# An antibody Fv against a tail fiber protein

The starting design is an antibody Fv whose heavy-chain loops lie across the strands of a tail fiber protein, while its light-chain loops meet the target's N-terminal segment and a stretch near its C-terminus.

Target: MRGVSATALDVAASITATGNGAAVNVGDYQGIALLVLNAGATNAGTDTIKLQHSADGSTGWTDVPGGAFAAVGTAASEQSLMINADRLLKFVRVVDTLAGGATSVVRSVHLVGRKQYS

Starting design: VH: EVQLVQSGAEVKKPGESLKISCKGSGYTFTDYLIGWVRQMPGKGLEWMGDIAPDTGIITYSEKFKVQVTISADKSISTAYLQWSSLKASDTAMYYCARVLLGSGGTLDFYLDYWGQGTLVTVSS VL: DIVMTQTPLSLSVTPGQPASISCRSSQSLQELFGITFLHWYLQKPGQSPQLLIYKVSNRASGVPDRFSGSGSGTDFTLKISRVEAEDVGVYYCSQFLDFRFTFGQGTKVEIK

Computed backbone of the complex, before any changes:
């Protein structure tokens, strides 16, 4: 009997600019999954964090339905979102958008769910 | 205020069908699972299965997988438990409960709010 | 499936005295992010179950501090430092694995 799996979509990282994370292969996940965000406070303004997915991990990135967290501000933020992994394309990346003078925030994002096999 | 309100008690005969309901209010229904728990007279709690109302994904206990059907209608914030052909051994109290998966960036996986129960009596 | 075994199955306690309930799993419970998904529920006479302790040792809202939980791996314990009349009922441990729940068989606590 196997428990749920957890995959780091991005480990705890210092984010200093708007940008895209690396593609992470999540093709083995199925059914109910959680996106788990742990963020410290921004230095100022906000960091808006969402997930995008792509079939090949290079092009065709689109937003994961239900994969956008509430904006992170100058207070620590801990969030989770329920998504349907059956609707995920093979690769996922984290997208940070800094605004309002934000130049620093530390955060991590994990996918937690059931892998189909193997 | 979070509430789970179940349909009323049922008195049925063997072979009859039945669908009981669990309506959630005071929260965003599709953010949580709804689980079903059986308690036979004088016995303990048995998890039967749960449903994610947003996706329709169901996890059944192996014991109950072929005995009941779990469903939901998210447009009216309601989950259902149903039998196509009741047996006397289905006589029990049936609870629905809300499953908290995670909040505040952590994982929880527990039943935080419970319905009042639906007593189902099956006798000839 | 994981089997959760509670001991004792029945407990008769003089008011004001402590009580201790053991819950053992047939295999070590999964740990994610340092979290073990072992919970305790109380079903008072004539009522629905209610969450008592979550994630081994955390008291649910409104639960008095005379209730405490502990344990790891396969062995978990619920303690009541001073049993009161309102504490009567059946106590269940529960675990979560792979989107499935398992309950222990329950421990009935009575006042003698």

Numbering is sequential along each chain. Heavy L33, A52 and I57 join light F99 around target I32, and heavy L101 and F109 cover target L34. Light D98 forms a salt bridge with target R114. Every structure and every effect on binding described here is computed, not measured. Each mutant is compared with its parent, the best design up to that point.

## Around target I32

Does light F99R leave the target more firmly bound, as modelled, than the starting design does?

Prediction: No, less firmly. In the parent, this CDR-L3 ring rests against target V4 and I32. The mutant cannot be placed reliably, but a charged arginine probably suits these hydrophobic neighbours poorly.

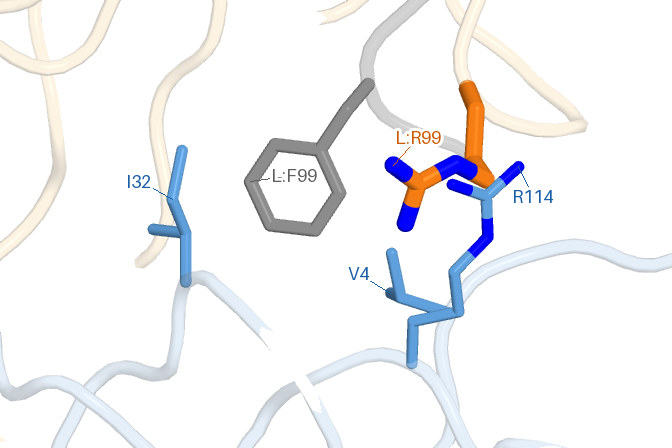
Light F99R, laid onto the parent's pose near target V4, I32 and R114, with the old side chain gray, the new one orange and target residues blue. Only one of the repeated predictions is pictured each time, with dashes for its possible hydrogen bonds; some don't hold up in repeat predictions, and the text doesn't count them.

Do heavy A52Y and G104N with light F33W and F99I improve predicted binding?

Prediction: No, the mutant binds far worse. In the parent, heavy A52 and light F99 meet target I32, light F33 lies on target H110 and V112, and heavy G104 grazes target E78 and Q79. No dependable pose emerges afterwards. Tyrosine may crowd target I32, but no single mutation can be blamed.

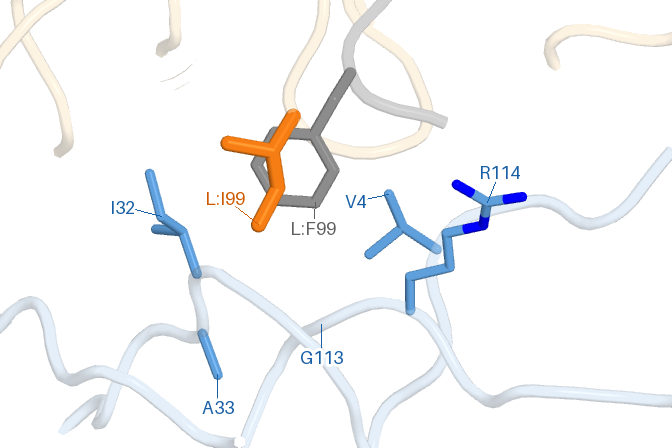
Light F99I beside target V4, I32, G113 and R114.

Is the interaction likely to be reinforced by heavy L33K?

Prediction: No, it is likely undermined. This CDR-H1 leucine contacts target I32, and the lysine mutant's placement is uncertain. As with light F99R, the plausible cost is a charge beside a nonpolar surface.

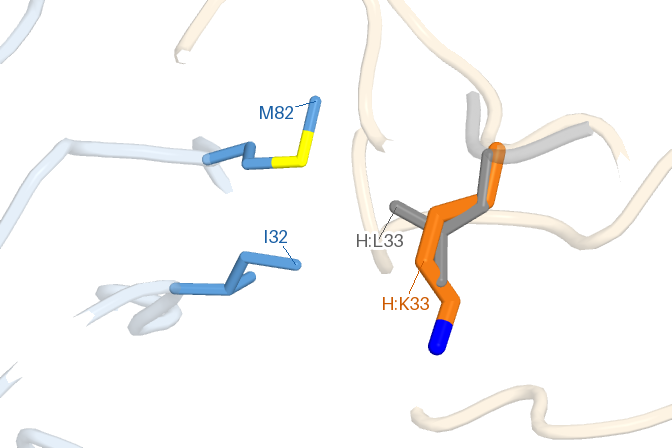
Heavy L33K, laid onto the parent's pose near target I32 and M82.

## CDR-H2 and its neighbours

Does heavy D54E strengthen computed binding?

Prediction: Yes, it strengthens binding. The mutation keeps the charge and adds a methylene group. Neither residue holds a lasting contact with the target, so the contacts do not explain the gain. This mutant becomes the parent.

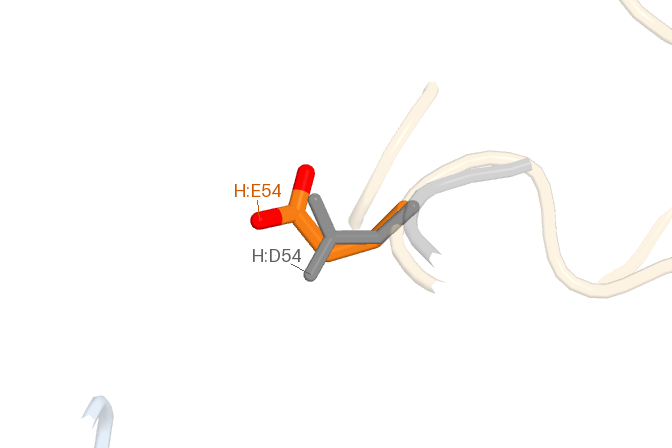
Heavy D54E, with no target residue near enough to draw.

Is the target expected to be held more firmly with heavy I57L?

Prediction: No, less firmly. Both isomers sit against target G31, I32 and N84, and the mutant even adds a hydrogen bond from the heavy G102 backbone to target S80. Isoleucine's branching may fit better here, though the contacts give no clear reason.

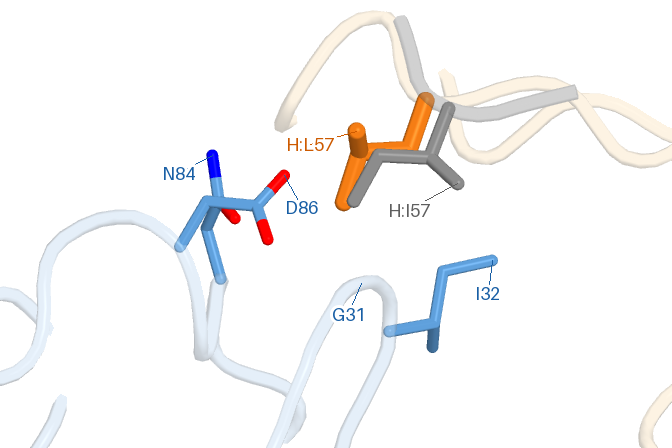
Heavy I57L beside target G31, I32 and N84.

Do heavy T55F and D108S make for better predicted binding?

Prediction: Yes, binding goes up greatly. Heavy T55 reaches only target N84, whereas phenylalanine spreads over target M82, I83 and N84. Heavy position 108, in CDR-H3, has no persistent contact before or after. Broader packing is a reasonable explanation, but removing the charge could also matter. Both mutations are carried forward.

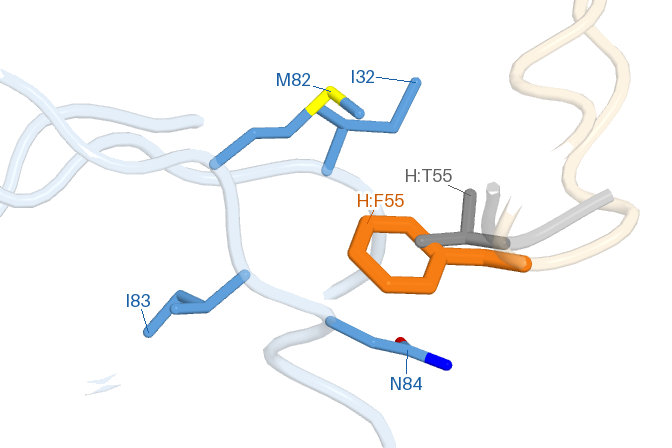
Heavy T55F beside target M82, I83 and N84.

Are heavy F55T and I57L likely to reinforce the interaction?

Prediction: No, they likely undermine it severely. Threonine retreats to target N84, giving up M82 and I83, while leucine keeps isoleucine's contacts with target G31 and I32. Light D98 gains contacts with target G3 and R114, but light F33 leaves target A6. Leucine is unfavorable alone in the previous parent, so both mutations may contribute.

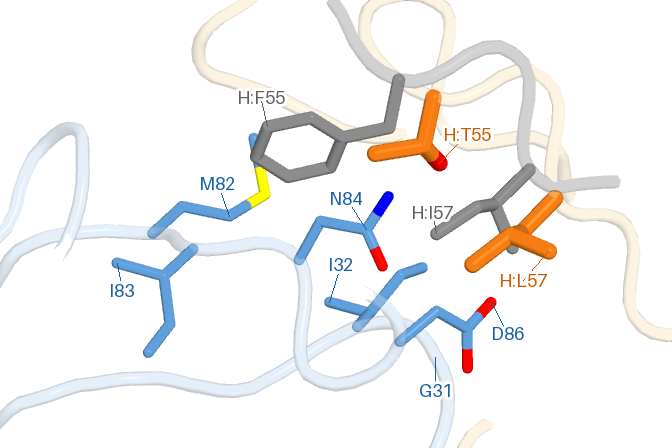
Heavy I57L and F55T near target G31, I32, M82, I83 and N84.

Do heavy I57W and F109V strengthen modelled binding?

Prediction: No, binding gets much weaker. In the parent, heavy I57 touches target G31 and I32, and heavy F109 in CDR-H3 covers target L34. With no trustworthy pose for the mutant, the reasons are guesses: tryptophan may be too bulky, and valine too short.

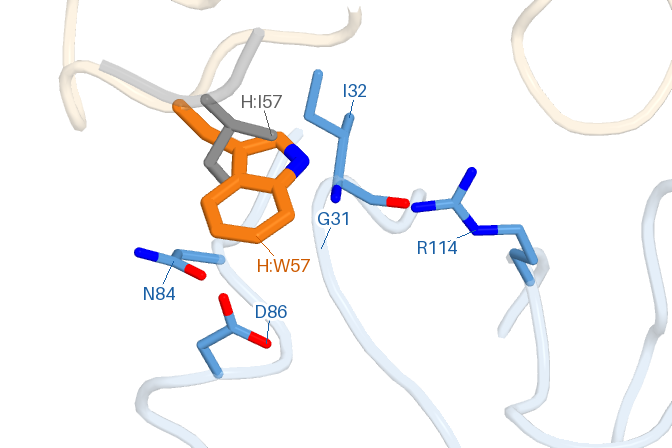
Heavy I57W beside target G31, I32 and N84.

Would heavy E54Y and I57M be expected to give a firmer hold than the parent has?

Prediction: No, a far looser one. Tyrosine only brushes target M82, from a position where glutamate makes no stable contact. Methionine preserves the contacts with target G31 and I32, but heavy L101 loses target M82. That loss, or methionine's greater flexibility, may contribute.

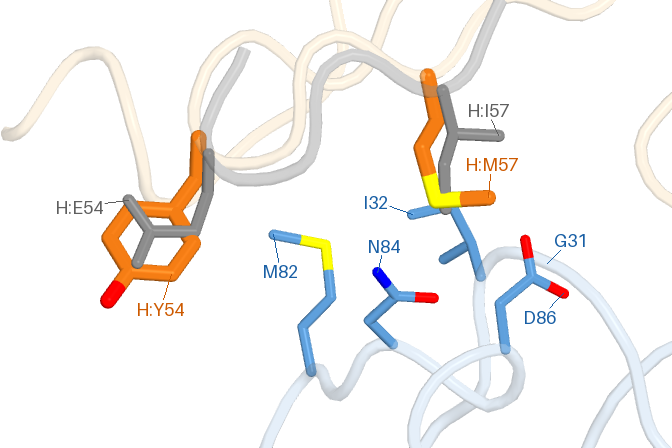
Heavy I57M and E54Y near target G31, I32 and M82.

## CDR-H3 and the surrounding loops

Does predicted binding improve with heavy L101P and G102F plus light Q30E and D98E?

Prediction: No, it becomes far worse. Heavy F102 lies against target V36, Q79 and S80, where glycine merely skims target L34 and S80. However, heavy P101 keeps target L34 while losing M82. Light E30 trades its contacts with target G3 and V4 for a backbone hydrogen bond to target R2, and light E98 lacks the salt bridge to target R114. These losses may outweigh the added packing.

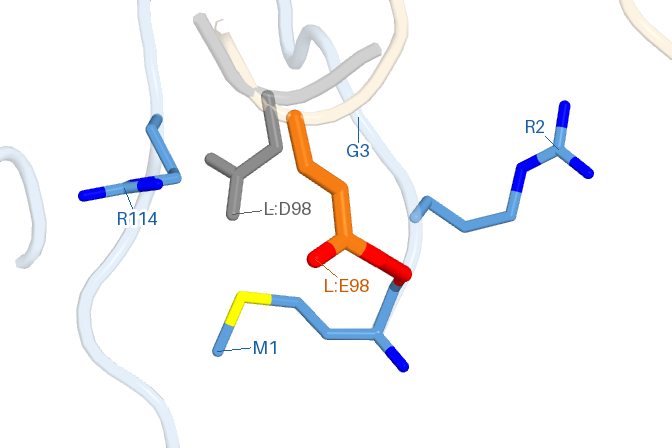
Light D98E beside target R2, G3 and R114.

Is the interaction likely to be reinforced by heavy F55L and G105S?

Prediction: No, it is likely undermined. Leucine retains target M82, I83 and N84 and adds I32. Serine, like glycine, hydrogen-bonds to target E78 through its backbone, and adds a side-chain bond. Despite further gains nearby, heavy L107 loses target V112, light Q30 loses target G3 and light F33 loses target A6. This suggests a local adjustment paid for elsewhere.

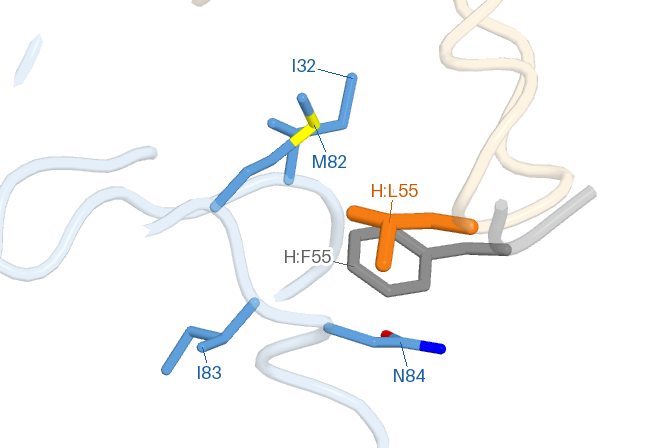
Heavy F55L beside target I32, M82, I83 and N84.

Do heavy F55T, I57L and G102F with light L97S strengthen computed binding?

Prediction: Yes, they strengthen binding. Heavy F102 replaces glycine's glancing contact with packing across target V36, E78, Q79 and S80. Heavy T55 here keeps target M82, I83 and N84, and heavy L57 adds target N84. Light S97 only skims the target's N-terminus, where leucine rests on target G3. Elsewhere, heavy L33 and A52 gain target M82 and heavy T59 hydrogen-bonds to target R114, while light F33 loses target V112.

Heavy F55T and I57L by themselves fare much worse in this same parent, so heavy G102F, light L97S or both make the difference. The contacts point toward the new ring without proving it. All four mutations pass into the new parent.

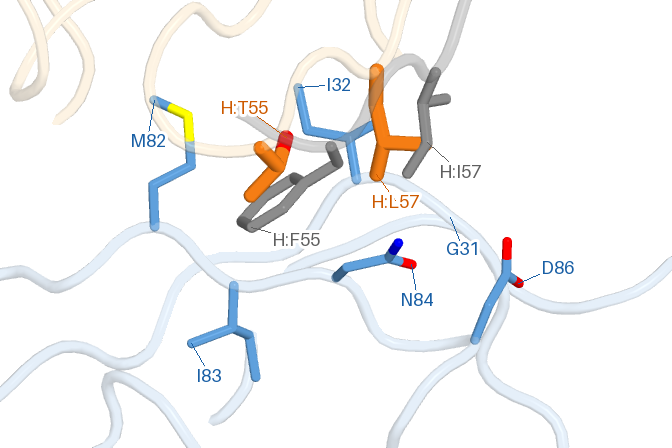
Heavy I57L and F55T near target G31, I32, M82, I83 and N84.

## The target's N-terminus

Does light Q27S leave the target more firmly bound in the model?

Prediction: No, about as firmly, and the parent is kept. This CDR-L1 glutamine leans on target M1, which the shorter serine scarcely reaches. A contact at the very end of the chain appears to contribute little.

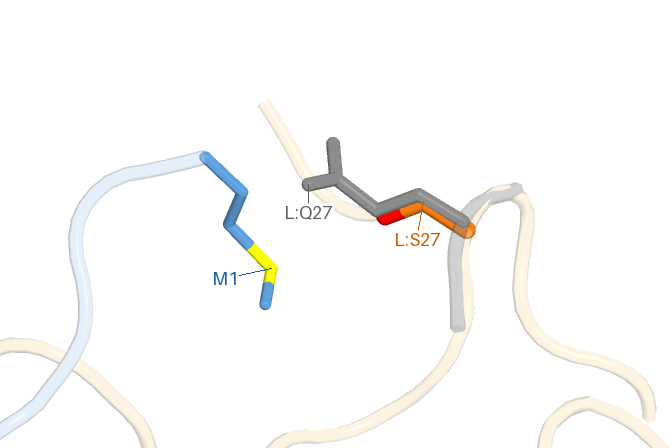
Light Q27S beside target M1.

## The strands beneath CDR-H3

Do heavy L57Y, L101Y, F102G and G105L give better predicted binding?

Prediction: No, the mutant binds far worse. Heavy Y57 loses target N84, while heavy Y101 adds target M82. Removing the heavy F102 ring leaves only a faint touch on target S80, and heavy L105 rests against target N38 without glycine's backbone hydrogen bonds to target N38 and E78. The loop plausibly loses both packing and the shape that glycine permits, though the effects cannot be separated.

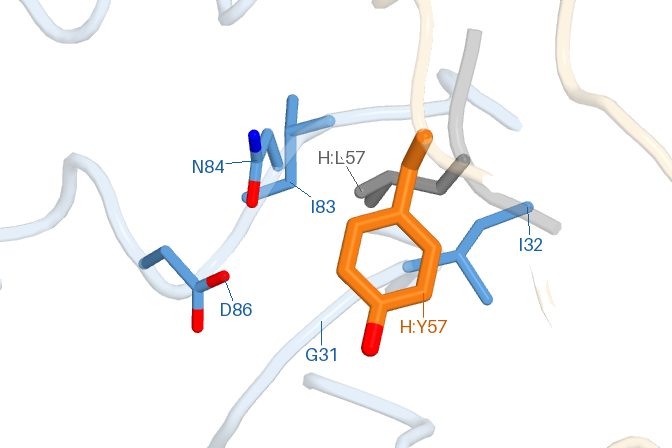
Heavy L57Y beside target G31, I32 and N84.

Are heavy F102Q and light Q27I likely to reinforce the interaction?

Prediction: No, they likely undermine it greatly. Heavy Q102 keeps target S80 but gives up V36, E78 and Q79, and heavy A52 and T55 slip off target M82. Light I27 loses target M1. Since loosening that contact matters little with light Q27S, the missing ring is the likelier cause.

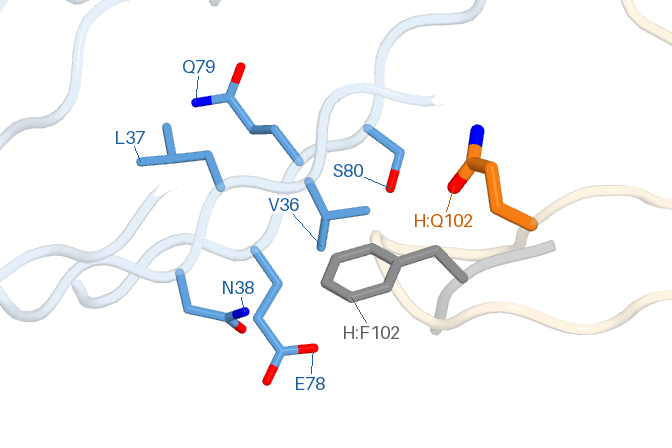
Heavy F102Q beside target V36, E78, Q79 and S80.

Do heavy A52K, G104P, G105A and F109N strengthen modelled binding?

Prediction: No, binding gets much weaker. In the parent, heavy A52 meets target I32 and M82, and heavy F109 meets target L34. Heavy G104 grazes target E78, beside the backbone bonds from heavy G105 to target N38 and E78. The mutant's position is unresolved, but polar groups at hydrophobic contacts and a stiffer loop could each be costly.

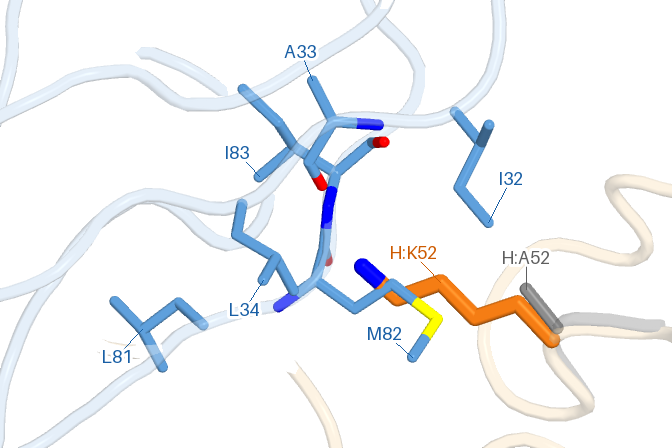
Heavy A52K, laid onto the parent's pose near target I32, L34 and M82.

## CDR-L3 and the target's arginines

Is the target expected to be bound more firmly with light D98E?

Prediction: No, less firmly. Aspartate forms salt bridges with target R2 and R114. Glutamate still touches both and hydrogen-bonds to the target R2 backbone, but forms neither bridge. Heavy T59 also loses target R114, and heavy F109 loses target L34. The longer side chain apparently misplaces an otherwise suitable charge.

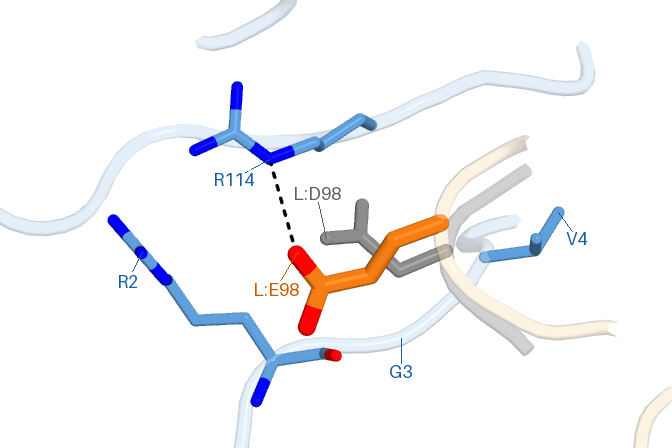
Light D98E beside target R2, G3 and R114.

## The whole interface

The best design of the series carries heavy D54E, I57L, G102F and D108S with light L97S. It is predicted to bind far better than the start, and its interface is modelled with confidence.

Final design: VH: EVQLVQSGAEVKKPGESLKISCKGSGYTFTDYLIGWVRQMPGKGLEWMGDIAPETGLITYSEKFKVQVTISADKSISTAYLQWSSLKASDTAMYYCARVLLFSGGTLSFYLDYWGQGTLVTVSS VL: DIVMTQTPLSLSVTPGQPASISCRSSQSLQELFGITFLHWYLQKPGQSPQLLIYKVSNRASGVPDRFSGSGSGTDFTLKISRVEAEDVGVYYCSQFSDFRFTFGQGTKVEIK

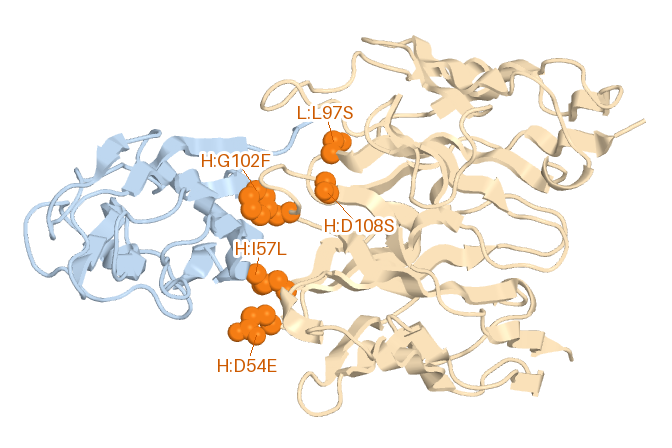
The final complex, with the target pale blue, the binder pale orange and side chains that differ from the start as orange spheres.

The predictions favor nonpolar cover over target I32, L34 and M82, supplied by heavy L33, A52, L101 and F109 and light F99. Beside this, they favor phenylalanine at heavy 102, spanning target V36 and E78 to S80, and glycine at heavy 105 for backbone hydrogen bonds. Both preferences are inferred from combined mutations, and the ring does not rescue every combination.

In CDR-H2, the preferred residues depend on context. With glycine at heavy 102, the leading design has heavy F55 and I57, yet threonine and leucine serve alongside heavy G102F and light L97S. On the light chain, the predictions favor a short acidic side chain at 98, facing target R2 and R114, while position 27 tolerates serine.

They argue against positive charges beside target I32 and against lengthening light D98. More tentatively, they also disfavor large aromatics at heavy 52 or 57, removing the heavy F109 ring, and replacing the glycines at heavy 104 and 105.